A phenylalanine on a helix, just past a run of glutamates, gives this site its character: one greasy ring beside a patch of negative charge. The target is a DUF2017 family protein from Microbacteriaceae, possibly a single domain of it, and the binder is a nanobody. Every structure and effect here comes from computer prediction, not measurement.

Target sequence: MMLWHWDGHAFAAEFSDIERAILAELAGQLARLVEDRDRRDPAVARLLPDAYRDDEGSASEFRRLTQGELAENKIAAARGLAVRMQDERVRLDETEAWNWLRALTDLRLVLASRLGLDEGGGPQATSNGSAPARPVEATMDAAEYDAGAEGDEERQFLRNAFEWLAYVQESLIAAMDRRG

Starting nanobody: QVQLVESGGGLVQAGDSLRLSCAASGRTFSDYAMGWFRQALGKEREFVAVINWDGLATYYTDSVKGRFTISRDNAKNTVYLQMNSLKPEDTAVYYCARGRPGGYVLQFRERYVDYWGQGTQVTVSS

Here is the predicted structure of the unmutated complex.
């Protein structure tokens, strides 16, 4: 069964304890990252492009206000997603579903930055189209992280999350398309 | 230096509840994942629960899911473990632990803990 389905009134999914922990933590980190806006973090440039930062005056003030609104929207979407992970069952209306798609895209941009992947958001050299449909539980078991070097375990965890988030997003898109 | 001080342990009967507290010193408490491990007599220390820096991501070992709840109060630099429906199998010394900077809750393992408390004894009788 696909992760997301239309139940007649909402887009519904169930997440395991592991999946909820991953989503809540990544969404919380995204919200903090956007709130802090530390220019030294390369993920910030991907989330909040600063195309006009060299200008001064009234045009510069308008760009600052617009970027601030974009940041607030991203923070709200990320925190909304994190709060939904407090419950095993998630039900989204269409507006919430679109906010989830935007947040999932932002989460993947952050992970791509951490992994050193192309700005296209796909895995280098291994992207062949659709994301794998495998559930995260099969690939991110806590026991898998007992055996490796610390850096390798963290990188593998981030790669598994990156691929799983594509599955979550693709499943939601498919449910929205099937509804009509 | 960071110090972690546990309290709230004791002797209780099966089915009872206890609440453990861990007070942390230091100025950056809100930057770290915090958690609990336990060690029964003659056994290796095992993971119990972890909570991330903002409190929204939690994870529990299977044997305590639904009975134990981890929480934190960043204003008080304190992490809590509410233990309900206690069983004799929960008898152990409970240790507060602080993770490394930037760590993830699913990677909260003994070898990646930066600081340990002294432990507090919880004994659950039949």
């Amino acid at each position: 069964m696909m992760l997301w389905h239309w139940d007649g009134h909402a887009f519904a999914a169930e997440f395991s304890d592991i999946e909820r922990a991953i989503l809540a933590e990544l969404a919380g980190q995204l919200a903090r990252l956007v709130e802090d806006r530390d220019r030294r973090d390369p993920a910030v440039a991907r989330l909040l492009p600063d195309a006009y930062r060299d200008d001064e005056g009234s045009a510069s003030e308008f760009r600052r206000l617009t970027q601030g609104e974009l940041a607030e929207n991203k923070i709200a979407a990320a925190r909304g997603l994190a709060v939904r992970m407090q419950d095993e069952r998630v039900r989204l209306d269409e507006t919430e579903a679109w906010n989830w798609l935007r947040a999932l895209t932002d989460l993947r941009l952050v992970l791509a930055s951490r992994l050193g992947l192309d700005e296209g958001g796909g895995p280098q050299a291994t992207s062949n189209g659709s994301a794998p449909a495998r559930p995260v539980e099969a690939t991110m078991d806590a026991a898998e992280y007992d055996a490796g070097a610390e850096g390798d375990e963290e990188r593998q965890f981030l790669r598994n999350a990156f691929e799983w988030l594509a599955y979550v997003q693709e499943s939601l898109i498919a449910a929205m398309d099937r509804r009509g | 230096q960071v110090q972690l001080v546990e309290s709230g342990g004791g002797l209780v009967q099966a089915g009872d509840s206890l609440r453990l507290s861990c007070a942390a010193s230091g100025r950056t408490f809100s930057d770290y994942a915090m958690g609990w491990f336990r060690q029964a007599l003659g056994k290796e220390r095992e993971f119990v629960a972890v909570i991330n820096w903002d409190g929204l991501a939690t994870y529990y070992t299977d044997s305590v899911k639904g009975r134990f709840t981890i929480s934190r109060d960043n204003a008080k630099n304190t992490v809590y473990l509410q233990m309900n429906s206690l069983k004799p199998e929960d008898t152990a010394v409970y240790y507060c632990a602080r993770g490394r900077p930037g760590g993830y809750v699913l990677q909260f393992r003994e070898r990646y803990v930066d600081y340990w408390g002294q432990g507090t004894q919880v004994t659950v009788s039949s």

Numbering runs sequentially along each chain, without an antibody scheme. The nanobody initially sets CDR1 and CDR2 against the helix carrying target E25 and R32, while CDR3 reaches that phenylalanine, F157, and its acidic neighbors. Each round makes substitutions in the parent sequence, the best design so far.

Could N52R+Y112N boost the nanobody's predicted binding?

Result: No, it likely reduces binding sharply. In the parent, CDR2's N52 only grazes target E25, while CDR3's Y112 rests against target E150 and hydrogen-bonds to E153. The variant cannot be placed reliably. Arginine may crowd position 52, or asparagine may be too short at 112, but the pair cannot be separated.

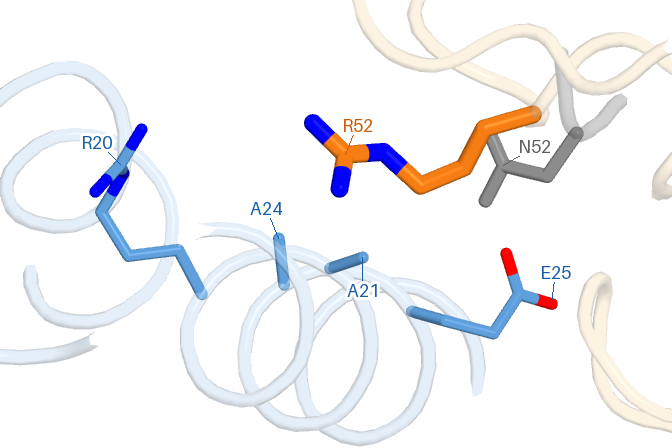
N52R near target R20, A21, A24 and E25, with the old side chain gray, the new one orange and target residues blue. Here and below, any dashes link polar atoms that lie close in one sampled model; the discussion ignores those that don't recur across predictions.

N52S+Y112R would impair predicted recognition of the target. True?

Result: Not true; recognition is predicted to improve. S52 skims target E25 much as asparagine did. R112 keeps the contact with target E150, hydrogen-bonds to its backbone and forms salt bridges with E150 and E153. A long, positive side chain suits this acidic patch and is the likelier cause, though serine may contribute. Both substitutions enter the parent sequence.

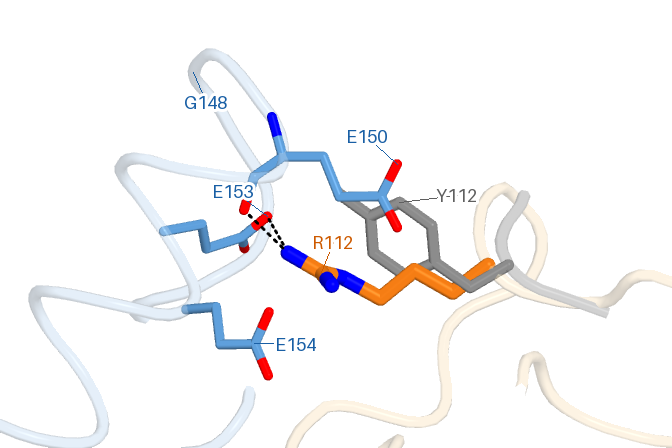
Y112R with target G148, E150, E153 and E154.

Could you tell me whether W53F improves predicted affinity?

Result: Yes, predicted affinity improves greatly. In this parent, CDR2's tryptophan leans only on target R32, whereas phenylalanine lies across G28, Q29 and R32. Binder S30 also gains a backbone hydrogen bond to R32. Glycine leaves a flat spot on a helix, and the smaller ring seems to settle there more snugly. W53F is carried forward.

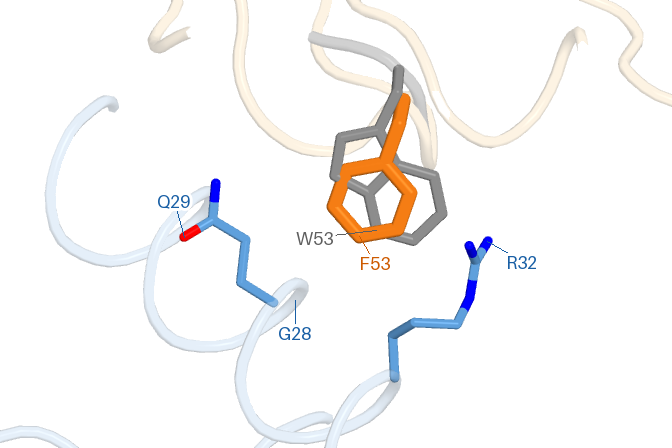
W53F with target G28, Q29 and R32.

Does modelled binding rise after Y104H?

Result: No, it falls steeply. Y104 in CDR3 spans two target helices, touching E25 on one and E154, F157 and L158 on the other. With histidine, no dependable complex emerges. The smaller, more polar ring probably cannot fill this partly hydrophobic space.

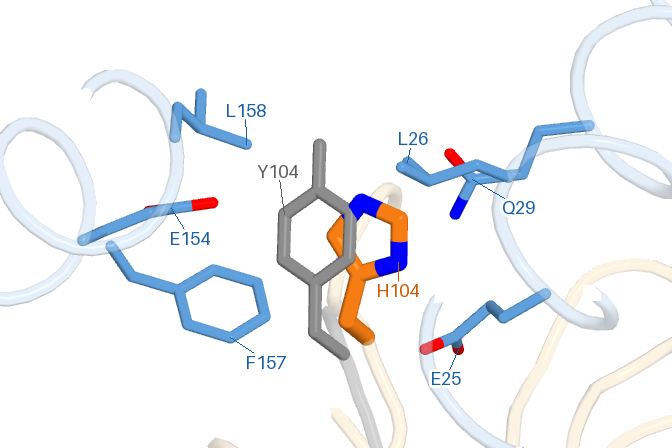
Y104H laid onto the parent's pose, with target E25, Q29, E154, F157 and L158.

What is the predicted binding consequence of D31Y+D54T?

Result: Decline, and a large one. CDR1's D31 forms a salt bridge with target R32, and CDR2's D54 just brushes G28. The variant's placement is uncertain. Losing the negative partner for R32 is a plausible cause, but D54T could also disturb its loop.

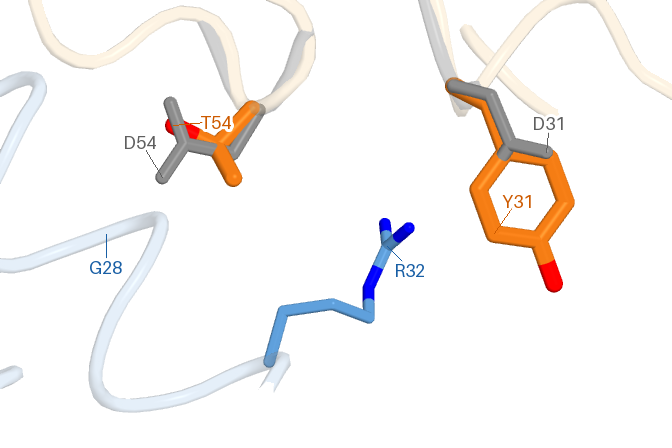
D31Y+D54T laid onto the parent's pose, with target G28 and R32.

Could L56R+Y104S strengthen binding in the model?

Result: No, it likely weakens binding a great deal. CDR2's L56 makes a backbone hydrogen bond to target Q86, and the variant finds no convincing position on the target. Serine removes the ring that bridges the helices at 104, which fits the histidine result, although L56R may share the blame.

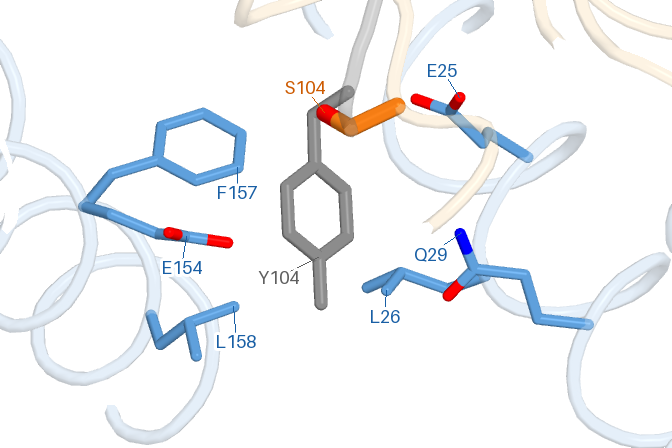
Y104S laid onto the parent's pose, with target E25, Q29, E154, F157 and L158.

V105T+R112F would impair modelled recognition. True?

Result: True, predicted recognition is badly impaired. T105 in CDR3 preserves valine's contact and backbone hydrogen bond with target E25, and adds another hydrogen bond. Binder Y104 also reaches target Q29. But F112 merely rests against E150, losing arginine's hydrogen bond there and its salt bridge with E153. The missing charge probably outweighs the gains, though neither substitution is tested alone.

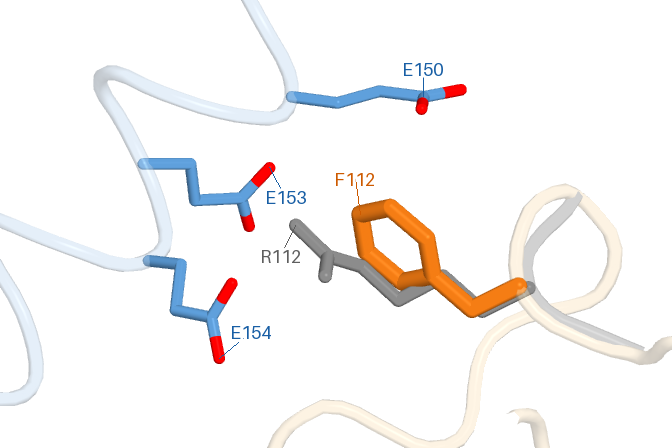
R112F with target E150, E153 and E154.

Would you say that S52N+L56T improves predicted affinity?

Result: No, predicted affinity drops sharply. Serine and asparagine at 52 both sit against target E25. T56, however, loses the backbone hydrogen bond to Q86 and makes only glancing contact with A24. Threonine branches close to the backbone and may shift the loop, though undoing N52S could matter too.

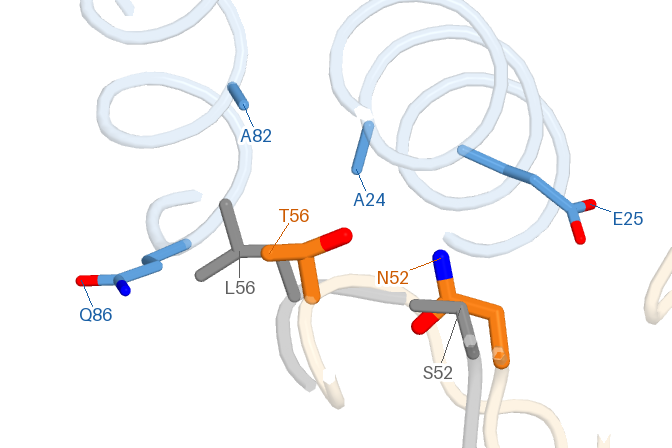
S52N+L56T with target A24, E25, A82 and Q86.

Does computed binding rise after F53W+V105K?

Result: No, it falls a long way, and the model cannot settle on a bound arrangement. Returning to tryptophan undoes the favorable fit over target G28, Q29 and R32. Earlier designs dock with tryptophan, however, so suspicion also falls on lysine. Despite its complementary charge, it may be too long for valine's spot against target E25.

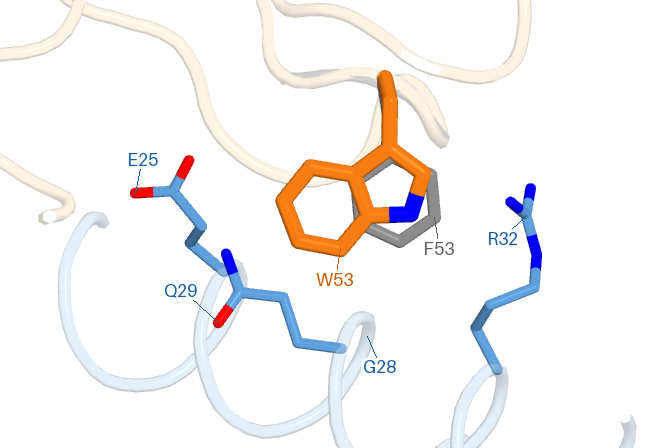
F53W laid onto the parent's pose, with target E25, G28, Q29 and R32.

What verdict describes the predicted effect of R109S on binding?

Result: None, or close to it. In this parent, CDR3's R109 has no lasting contact with the target, and neither does serine. Binder Q107 gains contact with target Y145, while binder R111 loses a salt bridge to E153. These shifts may offset each other, and the parent keeps R109.

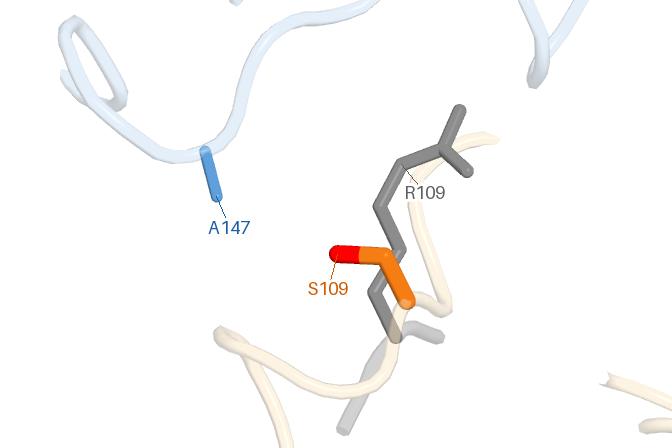
R109S near target A147.

Could L106F boost predicted binding?

Result: No, it likely reduces binding substantially. Leucine and phenylalanine at this CDR3 position both touch target I22 and F157, so the contacts do not explain the loss. One possibility is that a rigid ring fits this hydrophobic niche less comfortably than leucine.

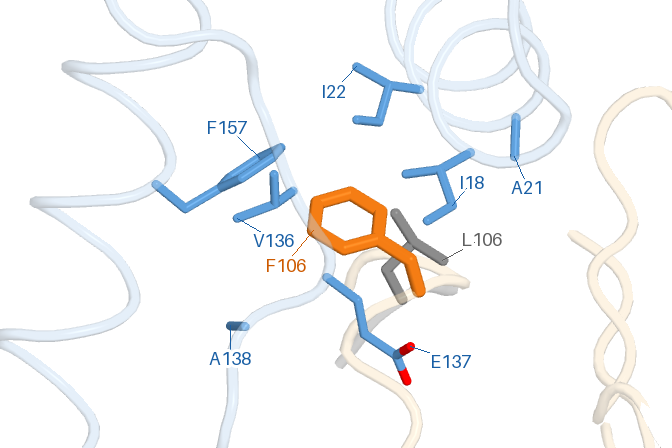
L106F with target I18, A21, I22 and F157.

A57T+Y104H would impair predicted recognition. True?

Result: True, recognition is expected to suffer severely. CDR2's A57 nestles against target A21, A24 and E25, and the variant has no trustworthy docked position. Y104H alone already has this effect, so the round says little about threonine, except that it does not compensate.

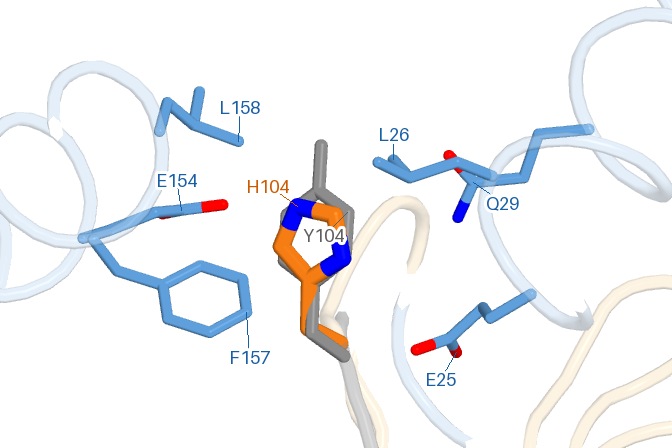
Y104H laid onto the parent's pose, with target E25, Q29, E154, F157 and L158.

Could you tell me whether Q107L+E110P improves modelled affinity?

Result: Yes, predicted affinity improves. In CDR3, Q107 touches only target F157, while leucine covers E153, E154 and F157, plausibly using the glutamates' hydrocarbon stems as well as the ring. Binder R112 gains a salt bridge to E154. Neither glutamate nor proline at 110 holds a target contact, but proline could stiffen the loop and removes a negative charge near an acidic surface. The pair shares the credit and joins the parent sequence.

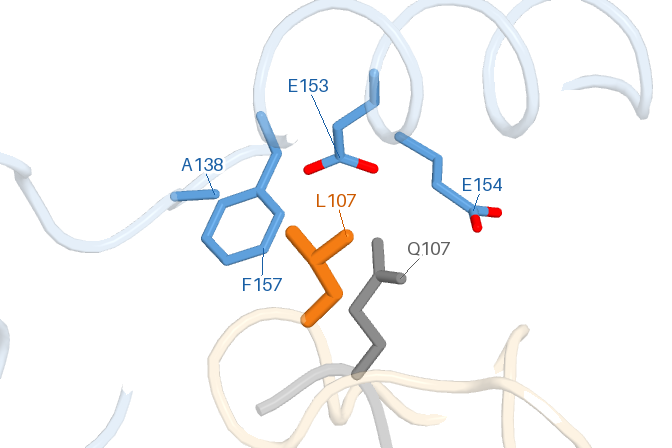
Q107L with target A138, E153, E154 and F157.

Does predicted binding rise after F53Y+Y59W?

Result: No, it falls. Y53 hydrogen-bonds to the backbone of target G28 and still meets R32, but loses phenylalanine's close fit against G28 and Q29. In CDR2, W59 keeps tyrosine's contact with target I18 and adds D17. Meanwhile, binder S30 loses its hydrogen bond to R32, and framework K65 its salt bridge to D17. The larger side chains may nudge this face out of position.

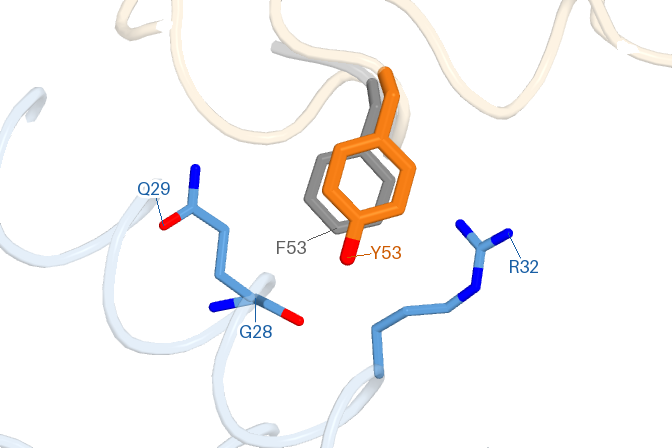
F53Y with target G28, Q29 and R32.

What does F53W+L107R do to modelled binding?

Result: Decline. Tryptophan touches target G28 and R32 but misses Q29. R107 retains leucine's neighbors and forms a salt bridge to target E153, while binder R112 loses its own, suggesting that the arginines compete. Since tryptophan is already the less favored ring at 53, the drop cannot be pinned on L107R.

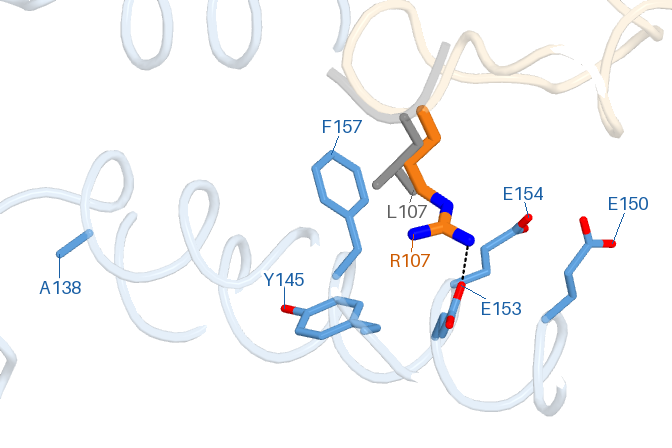
L107R with target Y145, E150, E153, E154 and F157.

Could F53L+Y59D strengthen predicted binding?

Result: No, it likely weakens binding. L53 only grazes target R32, and D59 gives up tyrosine's contact with I18. Binder K65 also loses its bridge to target D17, which an added negative charge nearby might encourage. Binder L56 gains contact with target A82 and Q86, and binder G103 a backbone hydrogen bond to Q29, but these apparently cannot replace the lost rings.

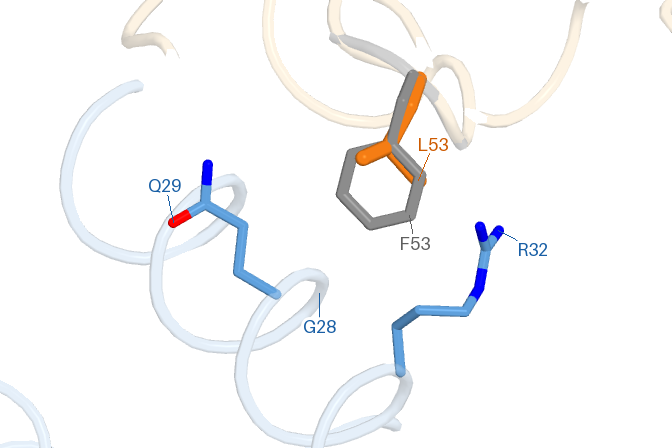
F53L with target G28, Q29 and R32.

R111F would impair recognition in the model. True?

Result: Not true; predicted recognition stays about steady. CDR3's R111 touches target Y145 and forms a salt bridge with E150, whereas phenylalanine simply lies against E150. Binder R100 takes over from R112 in pairing with target E154, binder G103 hydrogen-bonds to Q29 through its backbone, and binder Y104 reaches L26. The loop seems able to compensate, and the parent sequence is unchanged.

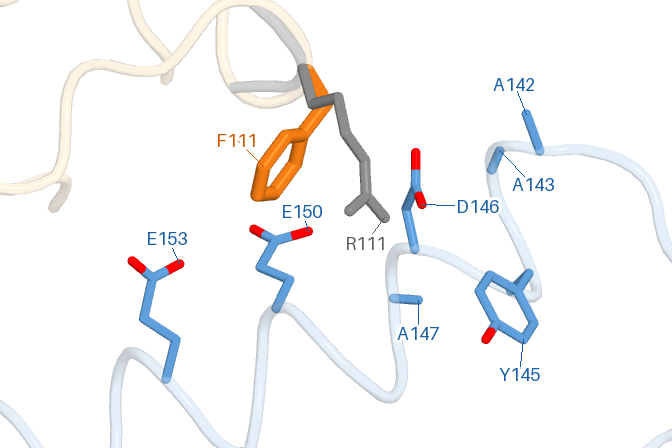
R111F with target Y145, D146, E150 and E153.

Would you say that A57I improves predicted affinity?

Result: No, predicted affinity drops sharply. Isoleucine still touches target A21 and A24 but loses E25. Binder K65 parts from target D17, although binder G103 gains a backbone hydrogen bond to Q29. Alanine lies close to the helix here, and a bulky, branched replacement probably props the surfaces apart.

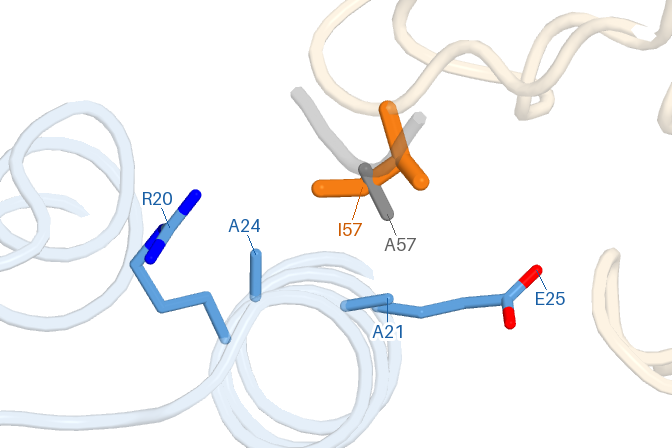
A57I with target R20, A21, A24 and E25.

The best design overall is the parent sequence from round 13, carrying N52S+W53F+Q107L+E110P+Y112R. It is predicted to bind far better than the start, with a confidently modelled interface.

Final nanobody: QVQLVESGGGLVQAGDSLRLSCAASGRTFSDYAMGWFRQALGKEREFVAVISFDGLATYYTDSVKGRFTISRDNAKNTVYLQMNSLKPEDTAVYYCARGRPGGYVLLFRPRRVDYWGQGTQVTVSS

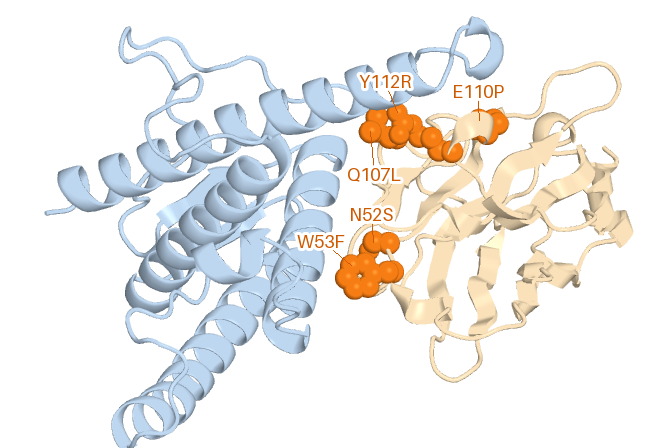
The whole final complex, with the target pale blue, the binder pale orange and side chains that differ from the start as orange spheres.

For this target, the predictions favor closely fitted hydrophobic side chains flanked by complementary charges. Along the helix from target D17 to R32, the binder does best with phenylalanine at 53 over G28, Q29 and R32, and a small alanine at 57 against A21, A24 and E25. Around target F157, it wants tyrosine at 104 and leucine at 106, with L107 favored alongside P110. Arginine at 112, introduced with S52, meets target E150, E153 and E154.

The supporting contacts worth preserving are binder D31 with target R32, K65 with D17, Y59 with I18, R100 with E150, and the backbone hydrogen bonds from L56 to Q86 and V105 to E25, though no round tests these alone. The arginines at 109 and 111 each appear replaceable.

The predictions argue against extra bulk at 57 or 106, a smaller residue at 104 and tryptophan at 53, and more tentatively against removing the charge at 31 or 112. An added hydrogen bond or salt bridge is no guarantee of progress, since several variants gain one and are still predicted to bind less well.